The target is a cytotoxin from Chloroflexota: MRVARTARFKKAWKHLNEEEKAIARKAIKNLAMDIRYPALRTKKVKGTEYIWEARVSHSLRMTFQIERDTILLRNIGRHDEALERP

The starting nanobody, numbered sequentially along its chain: EVQLLESGGGEVQPGGSLRLSCAASGFTFSKYFMSWYRQAPGKQREWVSTIFLLGTTFYAESVKGRFTISRDNAKNTLYLQMSSLRAEDTAVYYCAKMKPGFEVTTDDEKDYDYWGQGTLVTVKP

All structures and binding effects described here were predicted by computation, not measured in a laboratory.

## Candidate 1: positions 52 and 56

Changing the nanobody's phenylalanine 52 to isoleucine and threonine 56 to glutamine gave a candidate that scored far below the start, which remained the working design. In CDR2, Phe52 had rested against target Glu67 and Leu72, while Thr56 had hydrogen-bonded to target Gln65 and Glu67. The new complex could not be modelled reliably, and either substitution could have been responsible.

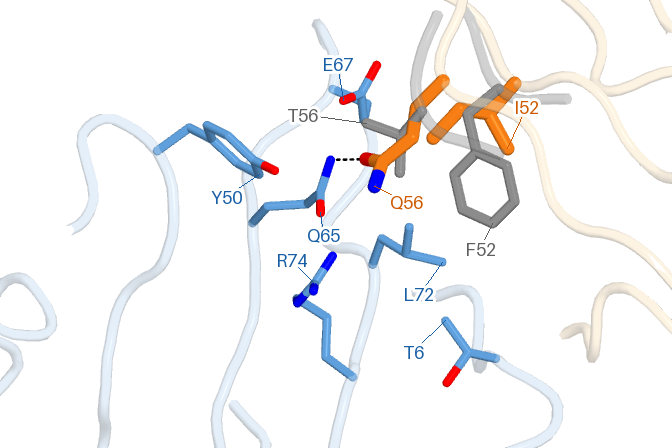
Phenylalanine 52 to isoleucine and threonine 56 to glutamine, with old side chains gray, new ones orange, and target residues including Gln65, Glu67 and Leu72 blue. These views use one predicted model apiece and draw its polar contacts as dashes; the description keeps to bonds found in a majority of the models.

## Candidate 2: positions 102 and 107

Phenylalanine 102 to tryptophan, with aspartate 107 to tyrosine, scored far below the working design. In CDR3, Phe102 had lain against target Met1 and Arg2, and Asp107 had formed a salt bridge with target Lys10. No dependable binding arrangement emerged. Tyrosine's lack of charge was a possible cause, as was tryptophan's bulk.

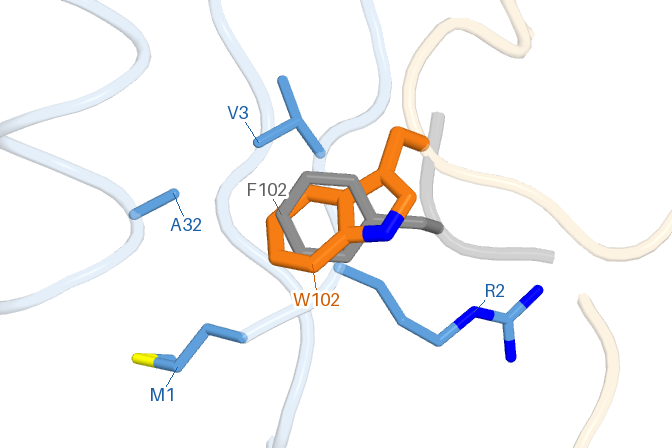
Phenylalanine 102 to tryptophan, beside target Met1, Arg2 and Val3.

## Candidate 3: positions 52 and 106

This candidate combined phenylalanine 52 to asparagine with threonine 106 to aspartate and scored far below the working design. It gave up both the ring beside target Leu72 and the hydroxyl that had bonded to the backbone of target Arg5. Its placement was too uncertain to show what the new side chains did.

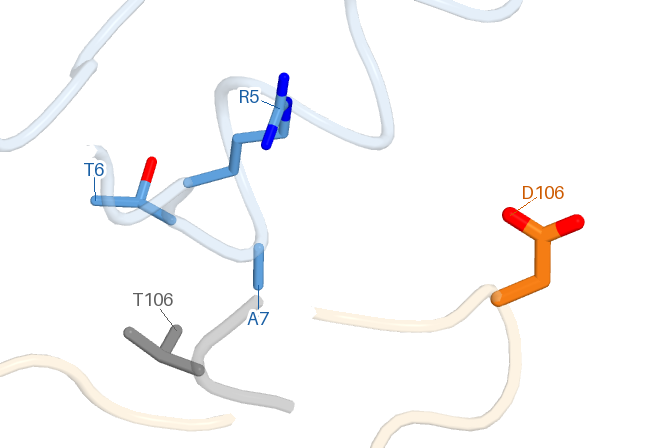
Threonine 106 to aspartate, overlaid on the working design's pose near target Arg5, Thr6 and Ala7.

## Candidate 4: position 103

On its own, glutamate 103 to leucine scored far below the working design. The nanobody's Glu103 had made a salt bridge with target Arg5, which a hydrocarbon side chain cannot do. Although no reliable complex was available to inspect, the result suggested that this charge pair was important.

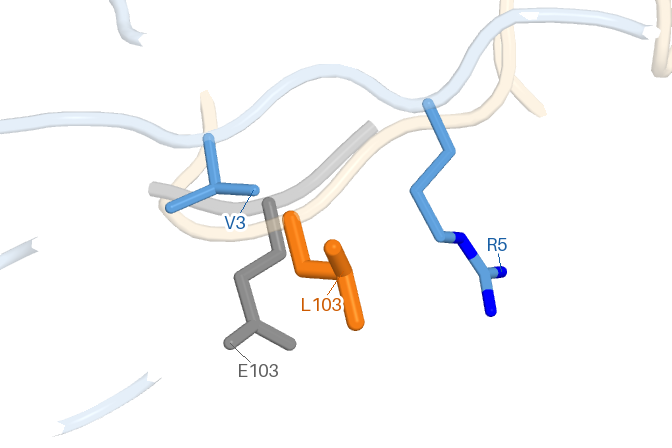
Glutamate 103 to leucine, with target Val3 and Arg5.

## Candidate 5: positions 102 and 105

With phenylalanine 102 to proline and threonine 105 to aspartate, the nanobody scored far above the working design, and both substitutions were carried forward. Thr105 had merely leaned on target Arg5, whereas Asp105 formed salt bridges with target Arg5 and Lys10. Pro102 lost the ring's packing against target Met1 and Arg2 but kept the backbone hydrogen bond to target Val3. Elsewhere, the nanobody's Phe58 reached target Arg8.

An acid placed between basic side chains offered the likeliest explanation, though proline may also have stiffened the loop. Their contributions were not separated.

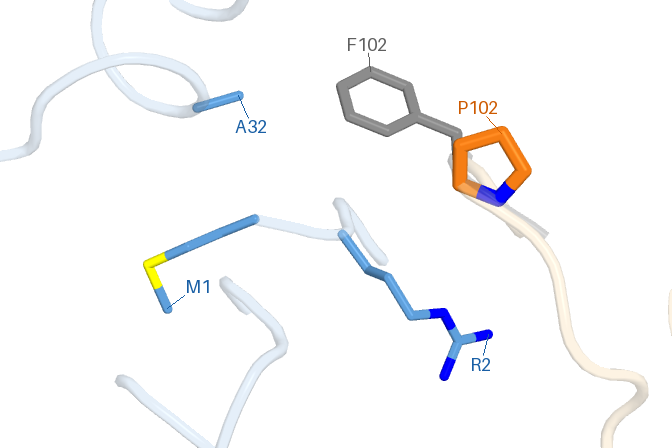
Phenylalanine 102 to proline, near target Met1, Arg2 and Ala32.

## Candidate 6: positions 33 and 104

Phenylalanine 33 to leucine, paired with valine 104 to isoleucine, scored below the working design. In CDR1, Phe33 had covered target Ala4, Glu67 and Thr70, but leucine only grazed Ala4. Ile104 retained valine's backbone bonds to target Val3 and Arg5 and its contact with target Ala4. The missing ring was therefore a plausible cause, although the nanobody's Phe52 and Phe58 also shifted their contacts.

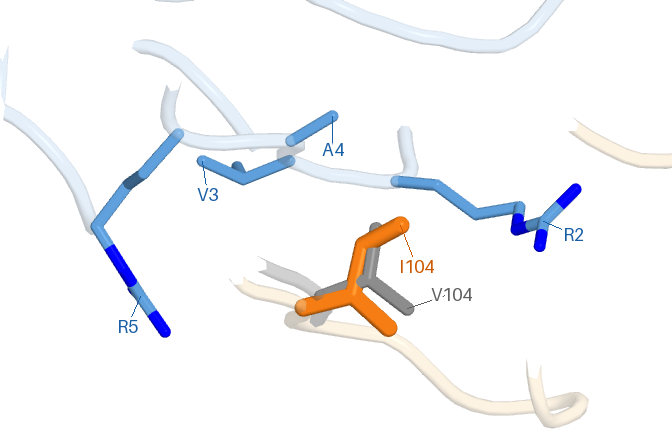
Valine 104 to isoleucine, along target Arg2, Val3, Ala4 and Arg5.

## Candidate 7: position 106

Threonine 106 to isoleucine scored about level with the working design and was not kept. The main chains stayed hydrogen-bonded at target Arg5, while the side chain exchanged its own hydrogen bond there for packing against target Thr6. The nanobody's Phe58 moved from target Arg8 to Leu72, and its Trp47 left target Ala7. The threonine hydroxyl thus appeared replaceable.

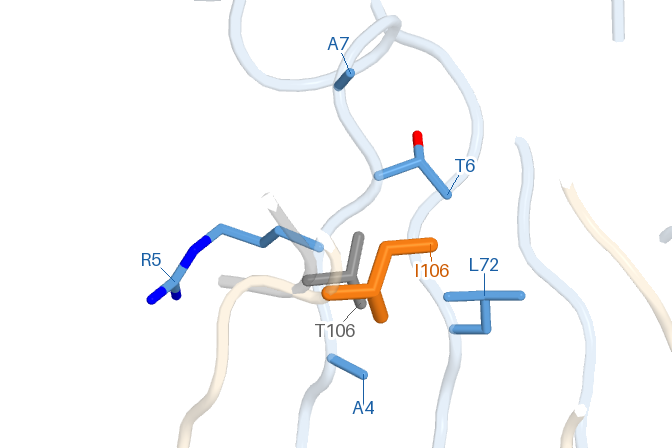
Threonine 106 to isoleucine, beside target Arg5, Thr6 and Ala7.

## Candidate 8: positions 56 and 106

Combining threonine 56 to serine with threonine 106 to isoleucine scored on a par with the working design, which stayed unchanged. Ile106 behaved as before. Ser56 lost threonine's packing against target Gln65 but kept the hydrogen bond and added another to target Glu67. Comparison with candidate 7 suggested that the methyl group of Thr56 mattered little.

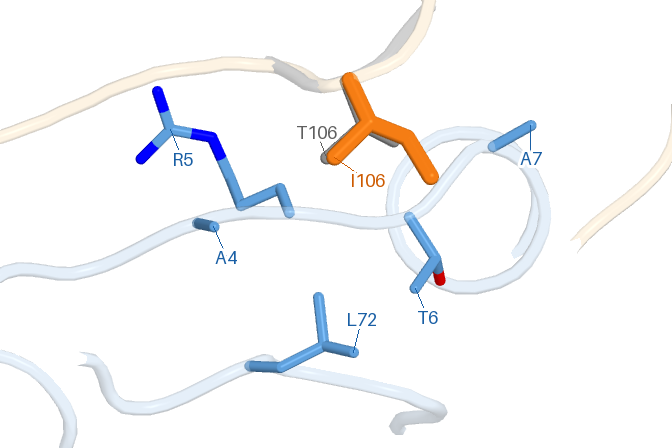
Threonine 106 to isoleucine, among target Arg5, Thr6, Ala7 and Leu72.

## Candidate 9: positions 101 and 104

The candidate bearing glycine 101 to tyrosine and valine 104 to methionine scored far below the working design. Gly101 had hydrogen-bonded through its backbone to target Arg2, which Tyr101 scarcely reached. Met104 kept valine's contacts and extended to that arginine, while the nanobody's Asp105 lost its packing against target Arg5. The larger side chains may have strained the loop, but the contacts alone did not explain so large a drop.

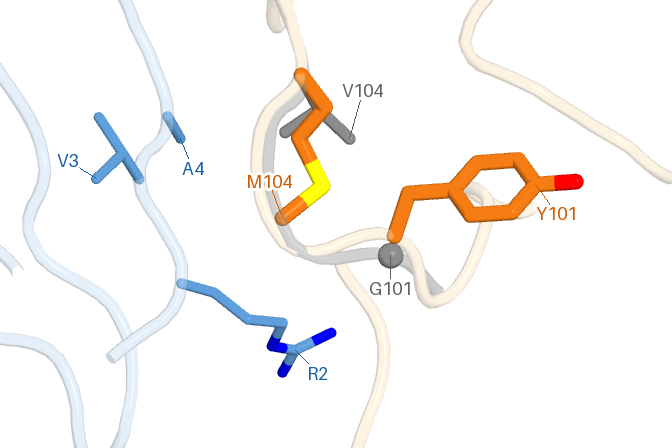
Glycine 101 to tyrosine and valine 104 to methionine, with target Arg2, Val3 and Ala4.

## Candidate 10: positions 52 and 56

Phenylalanine 52 to tyrosine and threonine 56 to proline together scored far below the working design. No trustworthy complex was predicted. Tyrosine added a polar group to a ring that had sat against target Glu67 and Leu72. Proline removed the hydroxyl bonded to target Gln65 and restricted the backbone. Either could have unsettled CDR2.

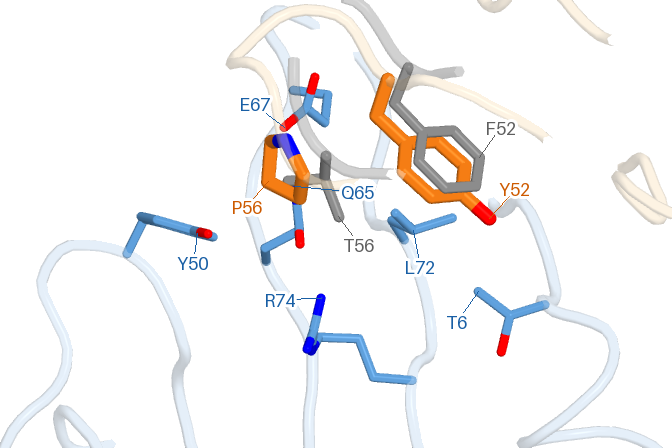
Phenylalanine 52 to tyrosine and threonine 56 to proline, near target Gln65, Glu67 and Leu72.

## Candidate 11: positions 53 and 58

Leucine 53 to threonine, with phenylalanine 58 to aspartate, scored about the same as the working design, so the pair was set aside. Thr53 kept the backbone bond to target Glu67 and the contact with target Arg68, and replaced leucine's packing against Glu67 with a hydrogen bond. Phe58 had lain across target Thr6, Arg8 and Arg74, whereas Asp58 only brushed target Thr6, Ala7 and Arg8. Either the ring contributed little or Thr53 offset its loss.

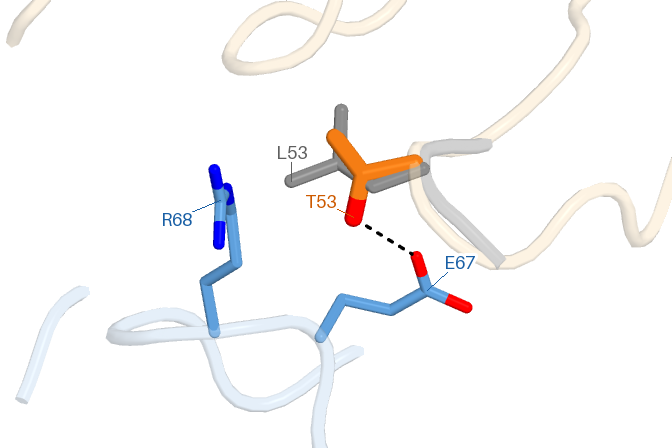
Leucine 53 to threonine, beside target Glu67 and Arg68.

## Candidate 12: positions 33 and 53

Changing phenylalanine 33 to arginine and leucine 53 to arginine left the nanobody scoring far below the working design. The original hydrophobic residues had together contacted target Ala4, Glu67, Arg68 and Thr70. Long, positive side chains might have fitted poorly there or repelled target Arg68, but the model was too uncertain to tell.

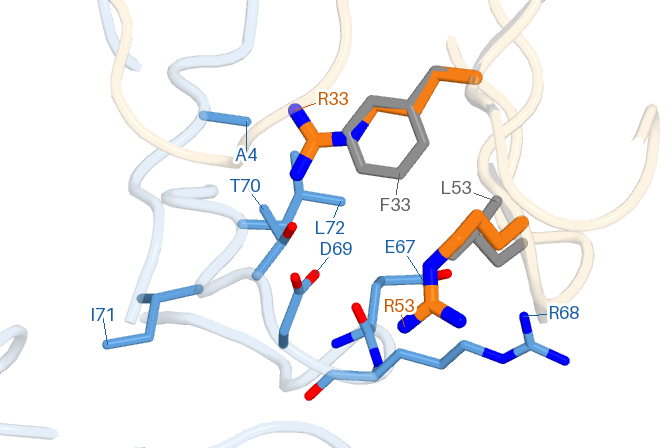
Phenylalanine 33 to arginine and leucine 53 to arginine, overlaid on the working design's pose near target Glu67, Arg68 and Thr70.

## Candidate 13: position 100

Proline 100 to glutamine scored above the working design and was carried forward. Pro100 had made only glancing contact with target Arg2, whereas Gln100 lay against it and formed a hydrogen bond. The neighbouring Gly101 lost its backbone bond to the same arginine. This lone substitution accounted for the gain, probably because glutamine has both reach and an amide oxygen that can accept a hydrogen bond from arginine.

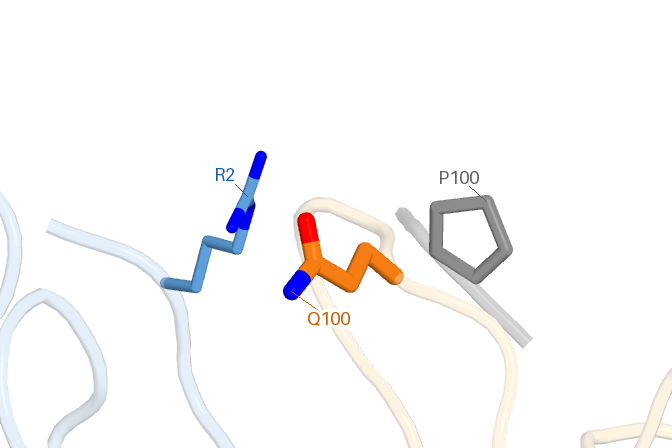
Proline 100 to glutamine, with target Arg2.

## Candidate 14: position 104

With valine 104 to serine, the candidate scored roughly level with the working design and was not adopted. Packing against target Ala4 disappeared, as did the bond from the nanobody's Gln100 to target Arg2, but the backbone bonds to target Val3 and Arg5 survived. Position 104 seemed to act mainly through its backbone. The result also cautioned against crediting Gln100's benefit to its hydrogen bond alone.

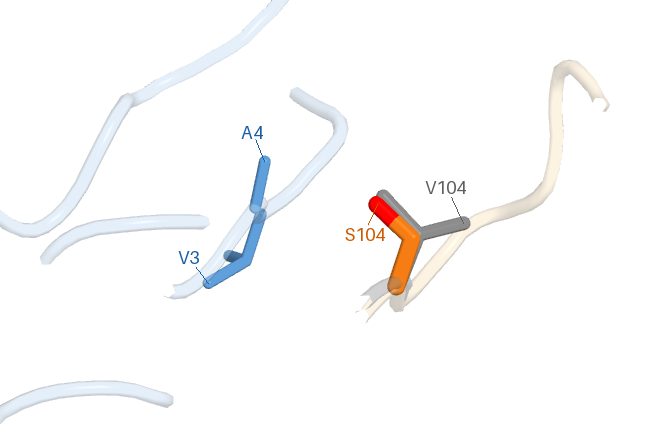
Valine 104 to serine, next to target Val3 and Ala4.

## Candidate 15: positions 30 and 102

Serine 30 to aspartate plus proline 102 to glutamine scored about even with the working design, and neither was kept. Asp30 made a backbone hydrogen bond to target Arg68, which Ser30 had hardly contacted in the working design. Gln102 preserved the backbone pairing with target Val3, bonded to the backbone of target Met1 and rested on target Arg2. These extra contacts brought no clear gain in predicted binding.

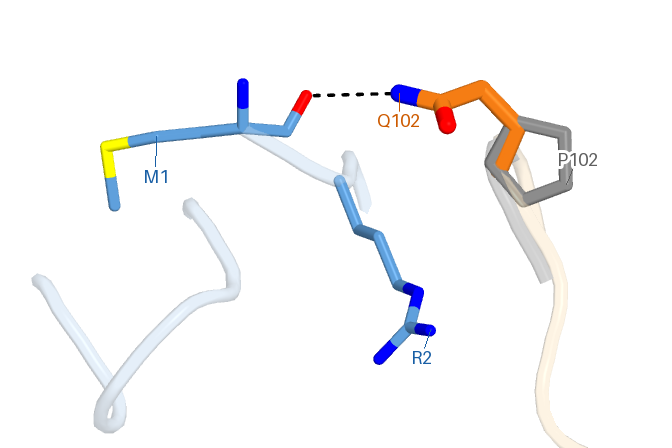
Proline 102 to glutamine, beside target Met1 and Arg2.

## Candidate 16: positions 101 and 105

Glycine 101 to arginine, alongside aspartate 105 to arginine, scored far below the working design. Gly101 had sat at the edge of target Arg2, and Asp105 had paired with target Arg5 and Lys10. Both substitutions thus brought positive charge toward a positive surface. Repulsion and lost salt bridges were reasonable inferences, though the nanobody could not be placed reliably.

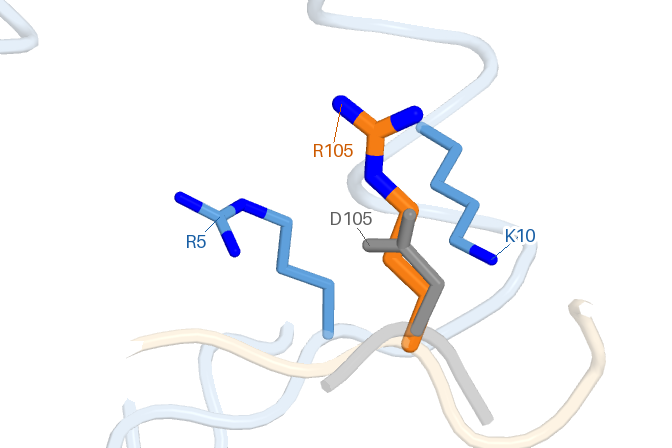
Aspartate 105 to arginine, with target Arg5 and Lys10.

## Candidate 17: positions 54 and 107

The pairing of leucine 54 to phenylalanine with aspartate 107 to glutamate scored far below the working design. Phe54 reproduced leucine's backbone bond and packing at target Glu67. Glu107 still touched target Ala7 but lost aspartate's salt bridge and packing with target Lys10. This hinted that the acid's length mattered as well as its charge, although a cost from Phe54 could not be excluded.

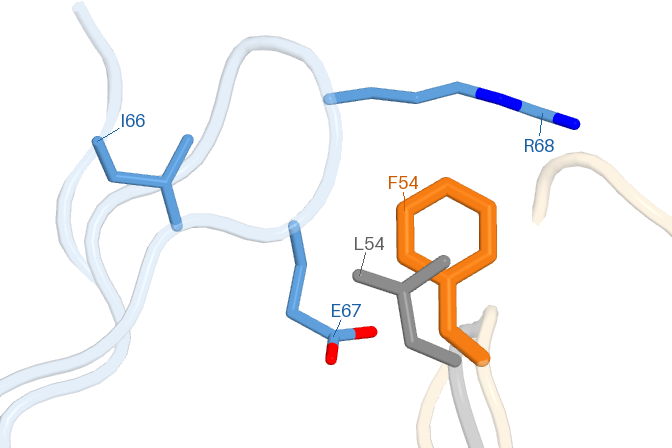
Leucine 54 to phenylalanine, near target Ile66, Glu67 and Arg68.

## Candidate 18: positions 58 and 101

Phenylalanine 58 to aspartate, with glycine 101 to alanine, scored above the working design, and both were retained. Where Phe58 had rested on target Thr6 and Arg8, Asp58 hydrogen-bonded to the backbone of target Ala7 and Arg8. These residues begin a helix, where exposed backbone NH groups often welcome a carboxylate. Ala101, like glycine, only skimmed target Arg2. The nanobody's Phe52 shifted from target Glu67 to Thr6, and its Lys31 came against the like-charged target Arg68.

Capping the helix may have helped, but Asp58 had made no such bonds in candidate 11, so the gain could not be assigned to it alone.

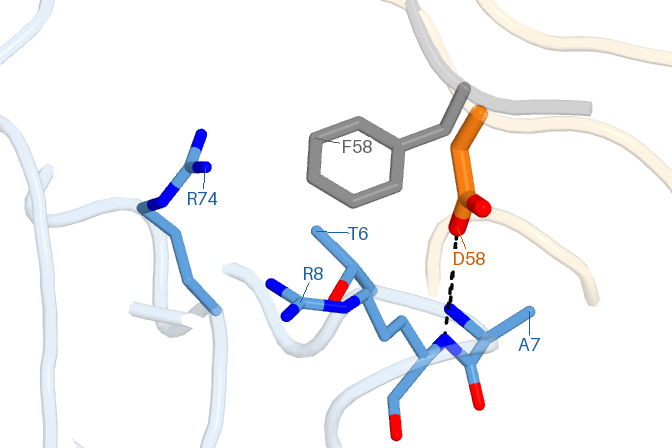
Phenylalanine 58 to aspartate, beside target Thr6, Ala7, Arg8 and Arg74.

## The design and its target

Candidate 18 was the best overall and scored far above the start. It carried Asp58, Gln100, Ala101, Pro102 and Asp105, and its interface was predicted with confidence.

Its sequence: EVQLLESGGGEVQPGGSLRLSCAASGFTFSKYFMSWYRQAPGKQREWVSTIFLLGTTDYAESVKGRFTISRDNAKNTLYLQMSSLRAEDTAVYYCAKMKQAPEVDTDDEKDYDYWGQGTLVTVKP

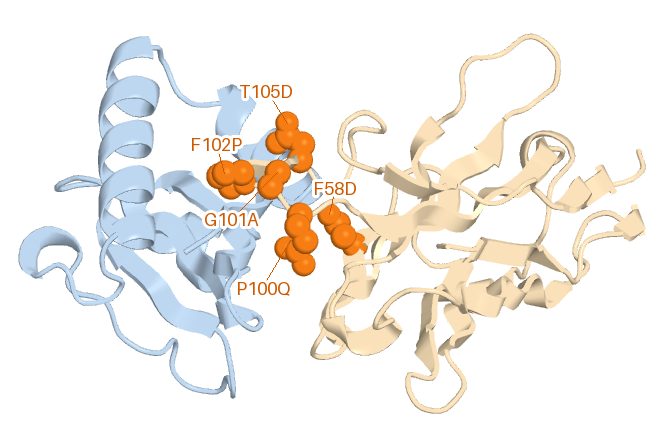
The whole final complex, with the target pale blue, the nanobody pale orange and the side chains that differ from the start as orange spheres.

The predictions favored a CDR3 whose backbone at positions 102, 104 and 106 paired with the target strand at Val3 and Arg5, with some freedom in those side chains. Around it they favored acids, with Glu103, Asp105 and Asp107 meeting the basic patch of target Arg5 and Lys10, and a polar Gln100 reaching target Arg2. Outside CDR3, the best design placed Asp58 at the start of the target helix and Glu61 against target Lys11.

On the neighbouring surface, the favored designs kept aromatic Phe33 and Phe52 against target Thr70 and Leu72 respectively, backbone bonds from positions 53 and 54 to target Glu67, and a small hydroxyl side chain at 56 for target Gln65.

The predictions most directly disfavored replacing Glu103 with a hydrophobic residue. Less certainly, because the substitutions came in pairs, they argued against altering Phe33, Phe52 or Asp107, putting a bulky residue at 101, or pointing arginines toward the target's own positive charges.